# Redesigning an antibody against an anti-anti-sigma factor

The starting design is an antibody Fv modelled against an anti-anti-sigma factor from Vibrionaceae.

Target: MDCLLGESLEISTVMDAKIQYAEWLKQSSLLRVNASQVSKVDTAGVQLLASLFVSAKQLNVAIELSESSAVLTEAFVTLGLTSVFNDETDG

Starting design: VH: EVQLVESGGGLVKPGGSLKLSCTASGFIMEIYSMSWVRQTPEKRLEWVAFISYNGGKTYYPDTVKGRFTISRDNAENTLYLQMSSLKSEDTAIYYCARNKLRHLEYWGLGTTLTVSS VL: DIQMTQSPSSLSASLGGRVTITCKASQDVTHRFAWYQHKPGKGPRLLIHYTYYPEPGIPSRFSGSGSGRDYSFSISNLEPEDVATYYCLQGGNHQSFGAGTKLELK

Structure prediction before any mutation:
Amino acid sequence: MDCLLGESLEISTVMDAKIQYAEWLKQSSLLRVNASQVSKVDTAGVQLLASLFVSAKQLNVAIELSESSAVLTEAFVTLGLTSVFNDETDG
Amino acid sequence: EVQLVESGGGLVKPGGSLKLSCTASGFIMEIYSMSWVRQTPEKRLEWVAFISYNGGKTYYPDTVKGRFTISRDNAENTLYLQMSSLKSEDTAIYYCARNKLRHLEYWGLGTTLTVSS
Amino acid sequence: DIQMTQSPSSLSASLGGRVTITCKASQDVTHRFAWYQHKPGKGPRLLIHYTYYPEPGIPSRFSGSGSGRDYSFSISNLEPEDVATYYCLQGGNHQSFGAGTKLELK
Repeated sequence: MDCLLGESLEISTVMDAKIQYAEWLKQSSLLRVNASQVSKVDTAGVQLLASLFVSAKQLNVAIELSESSAVLTEAFVTLGLTSVFNDETDG
Repeated sequence: EVQLVESGGGLVKPGGSLKLSCTASGFIMEIYSMSWVRQTPEKRLEWVAFISYNGGKTYYPDTVKGRFTISRDNAENTLYLQMSSLKSEDTAIYYCARNKLRHLEYWGLGTTLTVSS
Repeated sequence: DIQMTQSPSSLSASLGGRVTITCKASQDVTHRFAWYQHKPGKGPRLLIHYTYYPEPGIPSRFSGSGSGRDYSFSISNLEPEDVATYYCLQGGNHQSFGAGTKLELK
């Protein structure tokens, strides 16, 4: 399932994103999250995206970040979330 | 553009040592796990080493465990494979590759190791 | 370690035809399965990952399927550039490859 993120991952979009992420987590197929268009982030937006990946792993829903943007990548590295967005849960 | 360039291959006698390098460009290596894979003269592909994004985990198959050491320098965007106690069976083309969802997304062109008397 | 049985070891098919390559893993790999194309003088090219998903730029005539231990890869409408060796990869435990399938055109 291809999951294209919008341009903004910020507090203003978090409530709509939360609803969308909950619907994605009902899938049994691989969630291919594409963040190539993400140009604006804040801590709330990035942390909600991280919670999607954590929830998917807990529910045994396969998930990957298929593409990212420089803005999003810098943000999750700065926040110490690199391990959340890679697939190294069992090493 | 994602690129992986291996270097350091050559001719080595049995029992010798060699260190391979792989320089990454077009991406931030520190957010990706990396692997080394070799192609034998019989055209078989064999995974030989894995290292996590921060170097905290490494894995090897039994065929090379104790002889090969994978390492990384994220500041230099470089992956290494230190090989020792080399055998003729280690003769191969060695590729570095970027991992994603436990598959090998991008590969280099390879560097050739020949172990011969 | 997970053993991989890739079949056939070689095949020959006509331009415009269809071929299917299979791999059987010794254990369930839960869709962690990929297919690679390898041509001499180049690095392997990822075609399909996680059983079904083609990589960017891969033609739709390449497809994958399977579950559990049994996985298949098909090429339809064969073209001259498809002459290569094809490998399966499992990523469920220590990664391992099939022995390869050499594809030739008649």

H: and L: mark the antibody's heavy and light chains, each numbered sequentially; unprefixed residues are the target's. H:I31 and H:Y53 rest on a helical patch comprising F76, T82 and S83. CDR-H3 reaches D87 and the backbone of L65 and S66. L:Y50 and L:Y53 share L30, while framework residue L:H49 hydrogen-bonds to E64.

Every structure and outcome here comes from computation, not measurement.

## H:I31Q/H:Y59Q/L:Y50W

Q: H:I31 touches F76 and T82, H:Y59 meets G91, and L:Y50 covers L30 and A62. What do these swaps do?

A: Predicted affinity falls sharply. No reliable pose emerges, leaving the cause unclear.

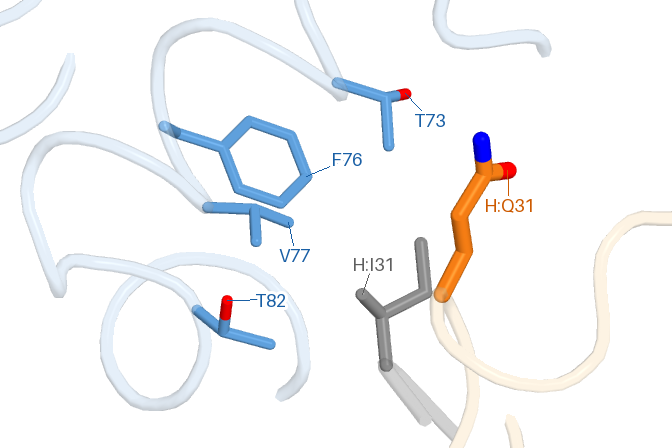
H:I31Q near F76 and T82, with the old side chain gray, the new orange and target residues blue. The close-ups each come from a single predicted structure, whose polar contacts are dashed; the text counts only contacts that most of the models share.

## H:M29F/H:Y32F/H:S33N

Q: Of these CDR-H1 residues, only H:S33 grazes the target, at E88. Does changing them matter?

A: This design comes out ahead and becomes the working design. H:N33 only brushes N86, D87 and E88, and neither phenylalanine makes steady contact, so loop shape may be responsible.

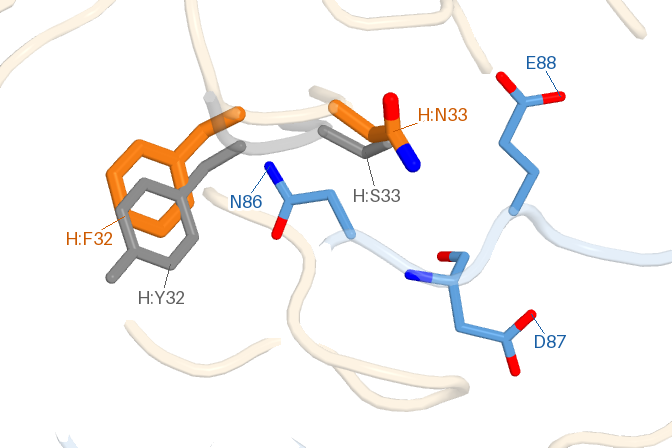
H:S33N/H:Y32F with N86, D87 and E88.

## L:Y53W/L:N93D

Q: L:Y53 in CDR-L2 lies against L30 and R32 and hydrogen-bonds to M1's backbone; L:N93 in CDR-L3 skims D90 and G91. What follows?

A: The swaps are predicted to be neutral and are dropped. Tryptophan keeps the packing but lacks tyrosine's hydroxyl and loses the bond. New CDR-H3 contacts with E88 may compensate.

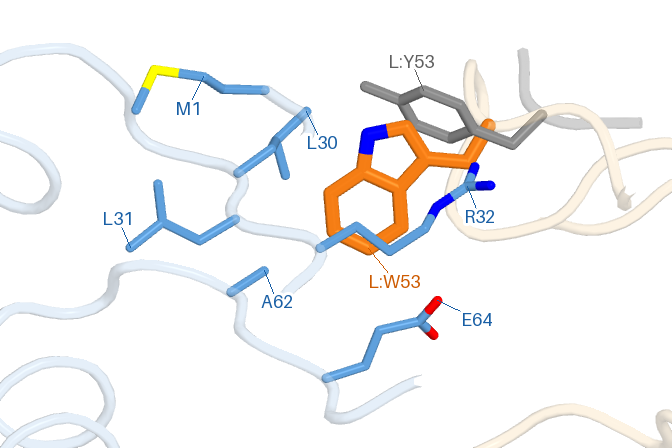
L:Y53W with M1, L30 and R32.

## H:E30Y/H:S52R/H:H103S

Q: H:E30 in CDR-H1 just reaches V77; the others lack steady contacts. How does this design fare?

A: Predicted affinity rises, and all three swaps stay. Only H:Y30 engages the target, settling against V77. A ring plausibly suits that nonpolar side chain better than a carboxylate, though its effect is not isolated.

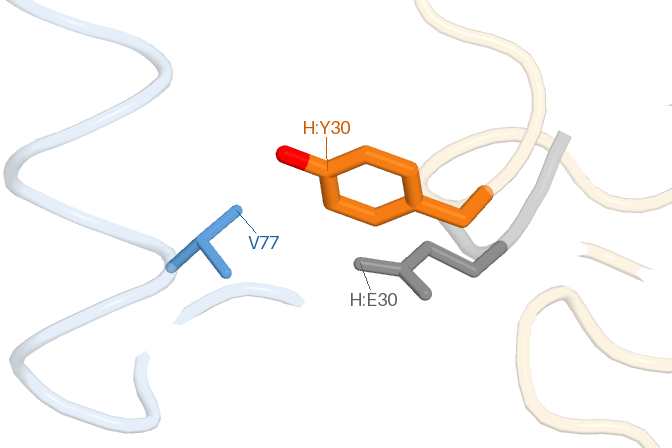
H:E30Y beside V77.

## H:Y53N/H:L101Y/L:Y50F

Q: H:Y53 in CDR-H2 covers T82 and S83, H:L101 in CDR-H3 grazes L30, I63 and E64, and L:Y50 meets L30 and A62. What happens?

A: The design comes out behind. H:Y101 and L:F50 gain contacts, but H:N53 loses S83, the pose shifts, and H:I31 leaves F76 and T82. The helical contacts lost probably outweigh the gains.

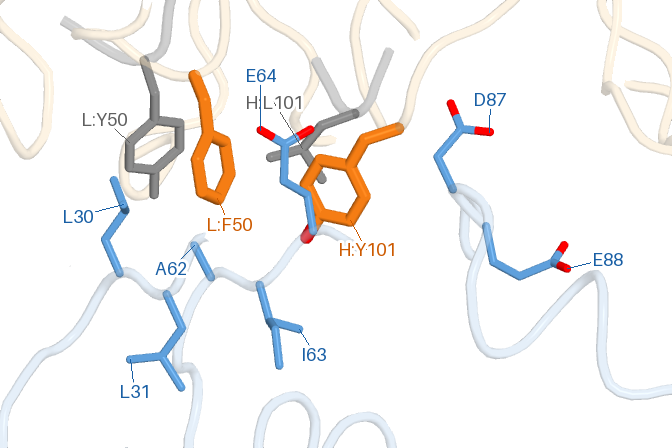
H:L101Y/L:Y50F with L30, I63, E64 and D87.

## H:Y30F/H:N33S/H:R52H

Q: H:Y30 rests on V77, H:N33 skims N86, E88 and T89, and H:R52 has no steady partner. Where do these swaps lead?

A: They are predicted to be strongly deleterious. Without a dependable pose, contacts cannot say why.

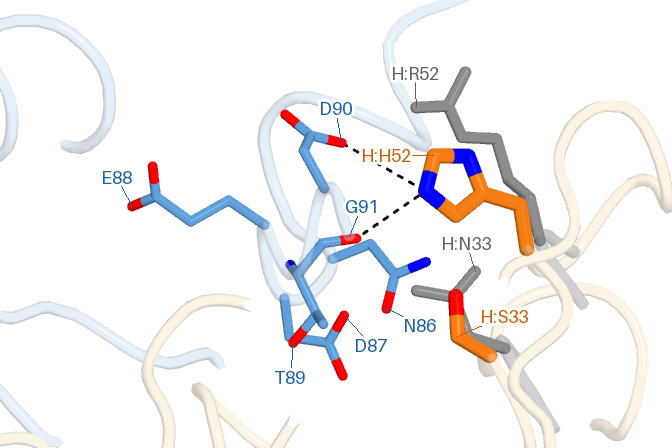
H:N33S/H:R52H with the loop from N86 to G91.

## H:I31T/H:N33G/L:N93R

Q: H:I31 contacts T73, F76, T82 and N86; H:N33 brushes the N86 loop; L:N93 lacks steady contact. What is the effect?

A: Predicted affinity holds level, and the working design stands. H:T31 loses F76, perhaps offset by a new salt bridge from H:K100 to E64.

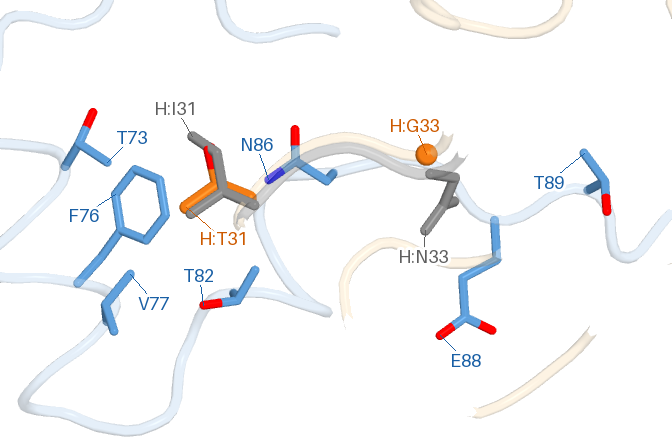
H:I31T/H:N33G with T73, F76, T82 and N86.

## H:I28P/L:V29L/L:T30G

Q: H:I28 in CDR-H1 leans on T73; neither CDR-L1 residue engages the target. How does the prediction respond?

A: The swaps are predicted to be beneficial and carry forward. H:P28 only grazes T73, while H:K100 pairs with E64 despite nearing positive R32. Proline stiffens a backbone and glycine loosens one, so the loops may settle differently.

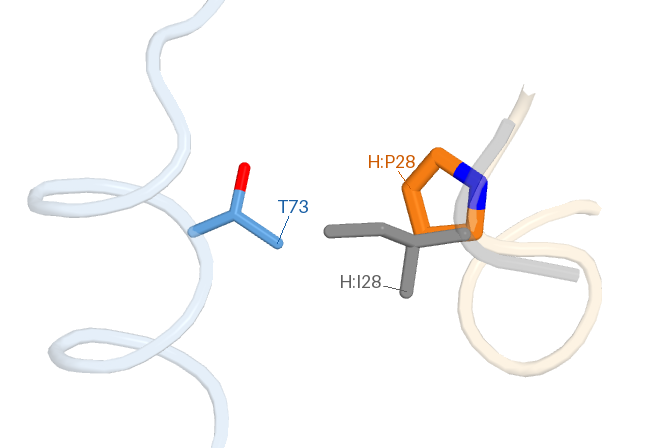
H:I28P beside T73.

## H:I31T/L:Q95F

Q: H:I31 still meets T73, F76, T82 and N86; L:Q95 in CDR-L3 has no steady partner. How does threonine fare in this company?

A: The pair comes out ahead in the prediction and is kept. H:T31 retains only T82 and its backbone bond to N86, and L:F95 makes no steady contact. CDR-H3 gains packing on E64 and T89, and H:K100 escapes R32's like charge, suggesting an indirect benefit.

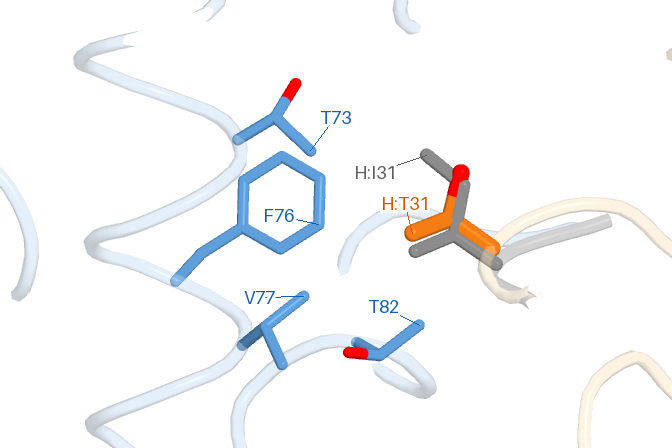
H:I31T with T73, F76 and T82.

## H:G56S/L:E55K

Q: H:G56 in CDR-H2 lacks steady contact, and L:E55 in CDR-L2 skims R32. What do serine and a charge reversal bring?

A: Predicted affinity falls steeply. L:K55 still skims R32, but E64 loses its salt bridge to H:K100 and its bond to L:H49. Extra positive charge near R32 may unsettle this network.

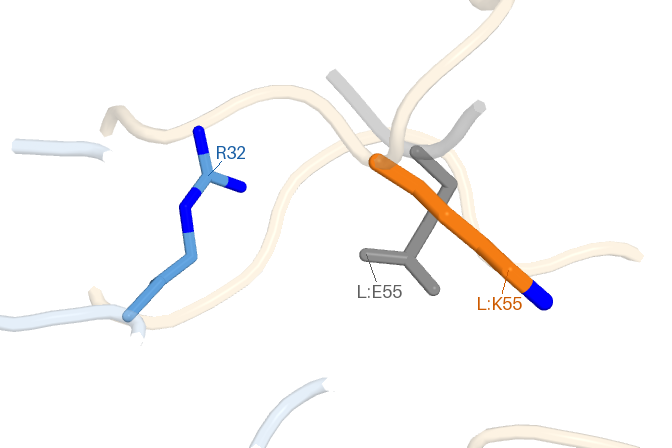
L:E55K beside R32.

## H:Y53V/L:P54G/L:F95G

Q: H:Y53 covers T82 and S83, L:P54's backbone hydrogen-bonds to R32, and L:F95 has no steady partner. What if all three shrink?

A: The design comes out far behind. Valine misses S83 and L:G54 loses the bond. Two glycines may also loosen the light-chain loops.

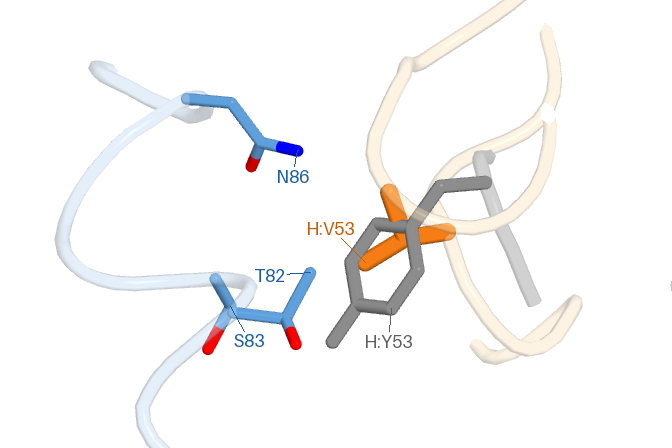
H:Y53V with T82, S83 and N86.

## H:G56S/L:F33L/L:N93R

Q: Here only L:N93 touches the target, lightly, at G91. What changes?

A: Predicted affinity is about the same, so nothing is kept. L:R93 hydrogen-bonds to G91's backbone, while H:R102 trades T89 for D90. Tolerance of H:G56S here points to L:E55K as the likelier cause of the earlier fall.

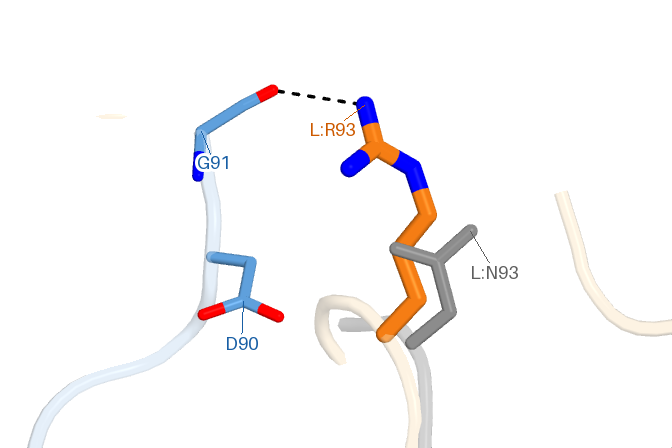
L:N93R with D90 and G91.

## H:L101I/L:Y50I/L:F95L

Q: H:L101 lies against E64 and D87, L:Y50 against L30 and A62, and L:F95 makes no steady contact. How do these aliphatic replacements compare?

A: They come out far behind, with no trustworthy pose. Isoleucine branches close to the backbone and may fit poorly, but no contacts confirm this.

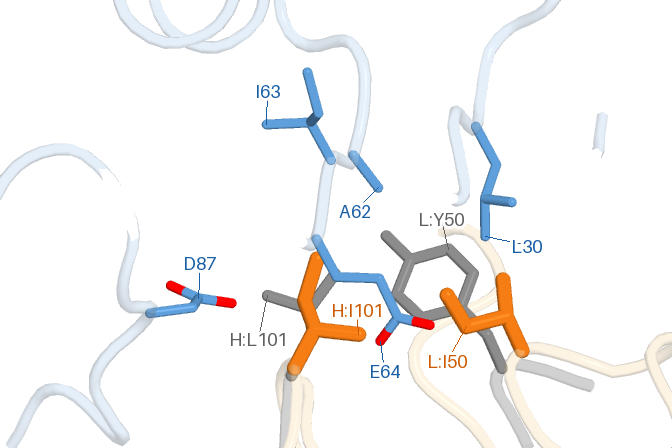
H:L101I/L:Y50I with L30, A62, E64 and D87.

## H:Y59P/H:L101I/L:Y50H

Q: H:Y59 in CDR-H2 brushes D90 and G91; H:L101 meets E64 and D87; L:Y50 covers L30 and A62. What results?

A: Predicted affinity falls greatly. H:P59 loses contact, H:I101 exchanges D87 for I63, and L:H50 misses A62. Poorer packing or backbone strain from proline could contribute.

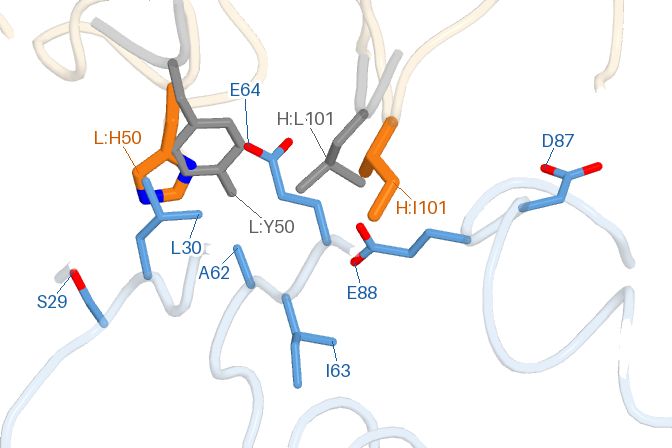
H:L101I/L:Y50H with L30, A62, I63 and D87.

## H:R52Y/H:Y53D/H:R102W

Q: H:R52 lacks steady contact, H:Y53 covers T82 and S83, and H:R102 in CDR-H3 pairs with D87 and hydrogen-bonds to T89. What do these swaps yield?

A: The set is predicted to be strongly deleterious, and no convincing pose forms. Removing two arginines and adding aspartate probably suits the target's acidic tail poorly.

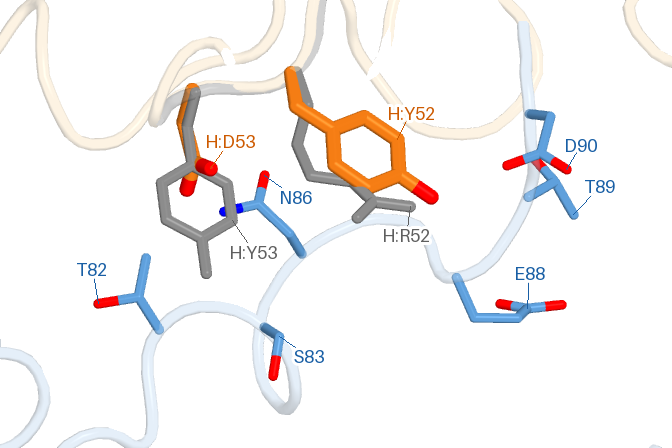
H:Y53D/H:R52Y laid onto the earlier design's pose, with T82, S83, E88 and D90.

## L:Y50L/L:Y53H/L:N93P

Q: L:Y50 meets L30 and A62, L:Y53 meets L30 and R32, and L:N93 grazes G91. Where does this design land?

A: It comes out far behind. L:L50 loses A62, and L:H53 keeps its packing but loses a hydrogen bond to L30's backbone. A new salt bridge from L:E55 to R32 apparently cannot compensate.

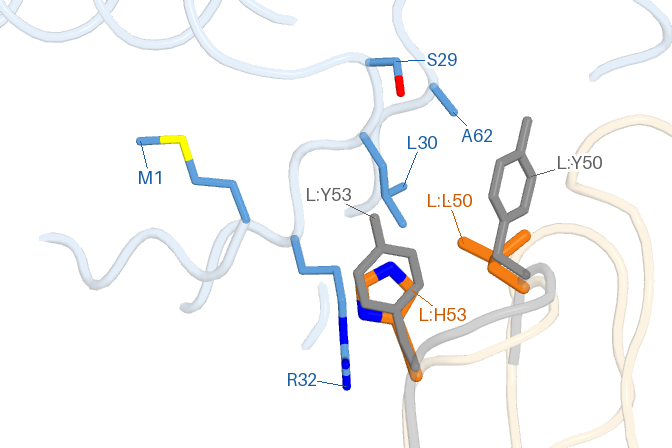
L:Y53H/L:Y50L with L30, R32 and A62.

## The final design

The best design combines H:I28P/H:M29F/H:E30Y/H:I31T/H:Y32F/H:S33N/H:S52R/H:H103S with L:V29L/L:T30G/L:Q95F and comes out far ahead of the start in the prediction.

Final design: VH: EVQLVESGGGLVKPGGSLKLSCTASGFPFYTFNMSWVRQTPEKRLEWVAFIRYNGGKTYYPDTVKGRFTISRDNAENTLYLQMSSLKSEDTAIYYCARNKLRSLEYWGLGTTLTVSS VL: DIQMTQSPSSLSASLGGRVTITCKASQDLGHRFAWYQHKPGKGPRLLIHYTYYPEPGIPSRFSGSGSGRDYSFSISNLEPEDVATYYCLQGGNHFSFGAGTKLELK

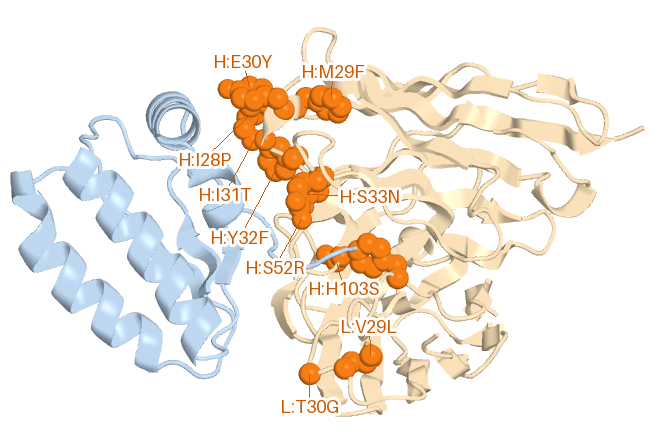
The final complex, target pale blue and binder pale orange, with side chains that differ from the start as orange spheres.

## What this target wants

Swaps always come in groups, so individual preferences are inferences. On the helical patch, the predictions favor tyrosines, H:Y30 against V77 and H:Y53 across T82 and S83, with H:T31 holding N86 through its backbone. Around L30, they favor L:Y50 reaching A62, and L:Y53 and L:P54 engaging R32.

At the acidic residues, they favor positive charge and hydrogen bonding: H:K100 and L:H49 at E64, and H:R102 at D87, with H:L101 packed between the two acids.

Every design replacing H:Y53, H:L101 or L:Y50 comes out behind, even when it gains contacts. The predictions favor keeping those three, and avoiding both lysine in place of L:E55 and a more negative surface facing the acidic tail.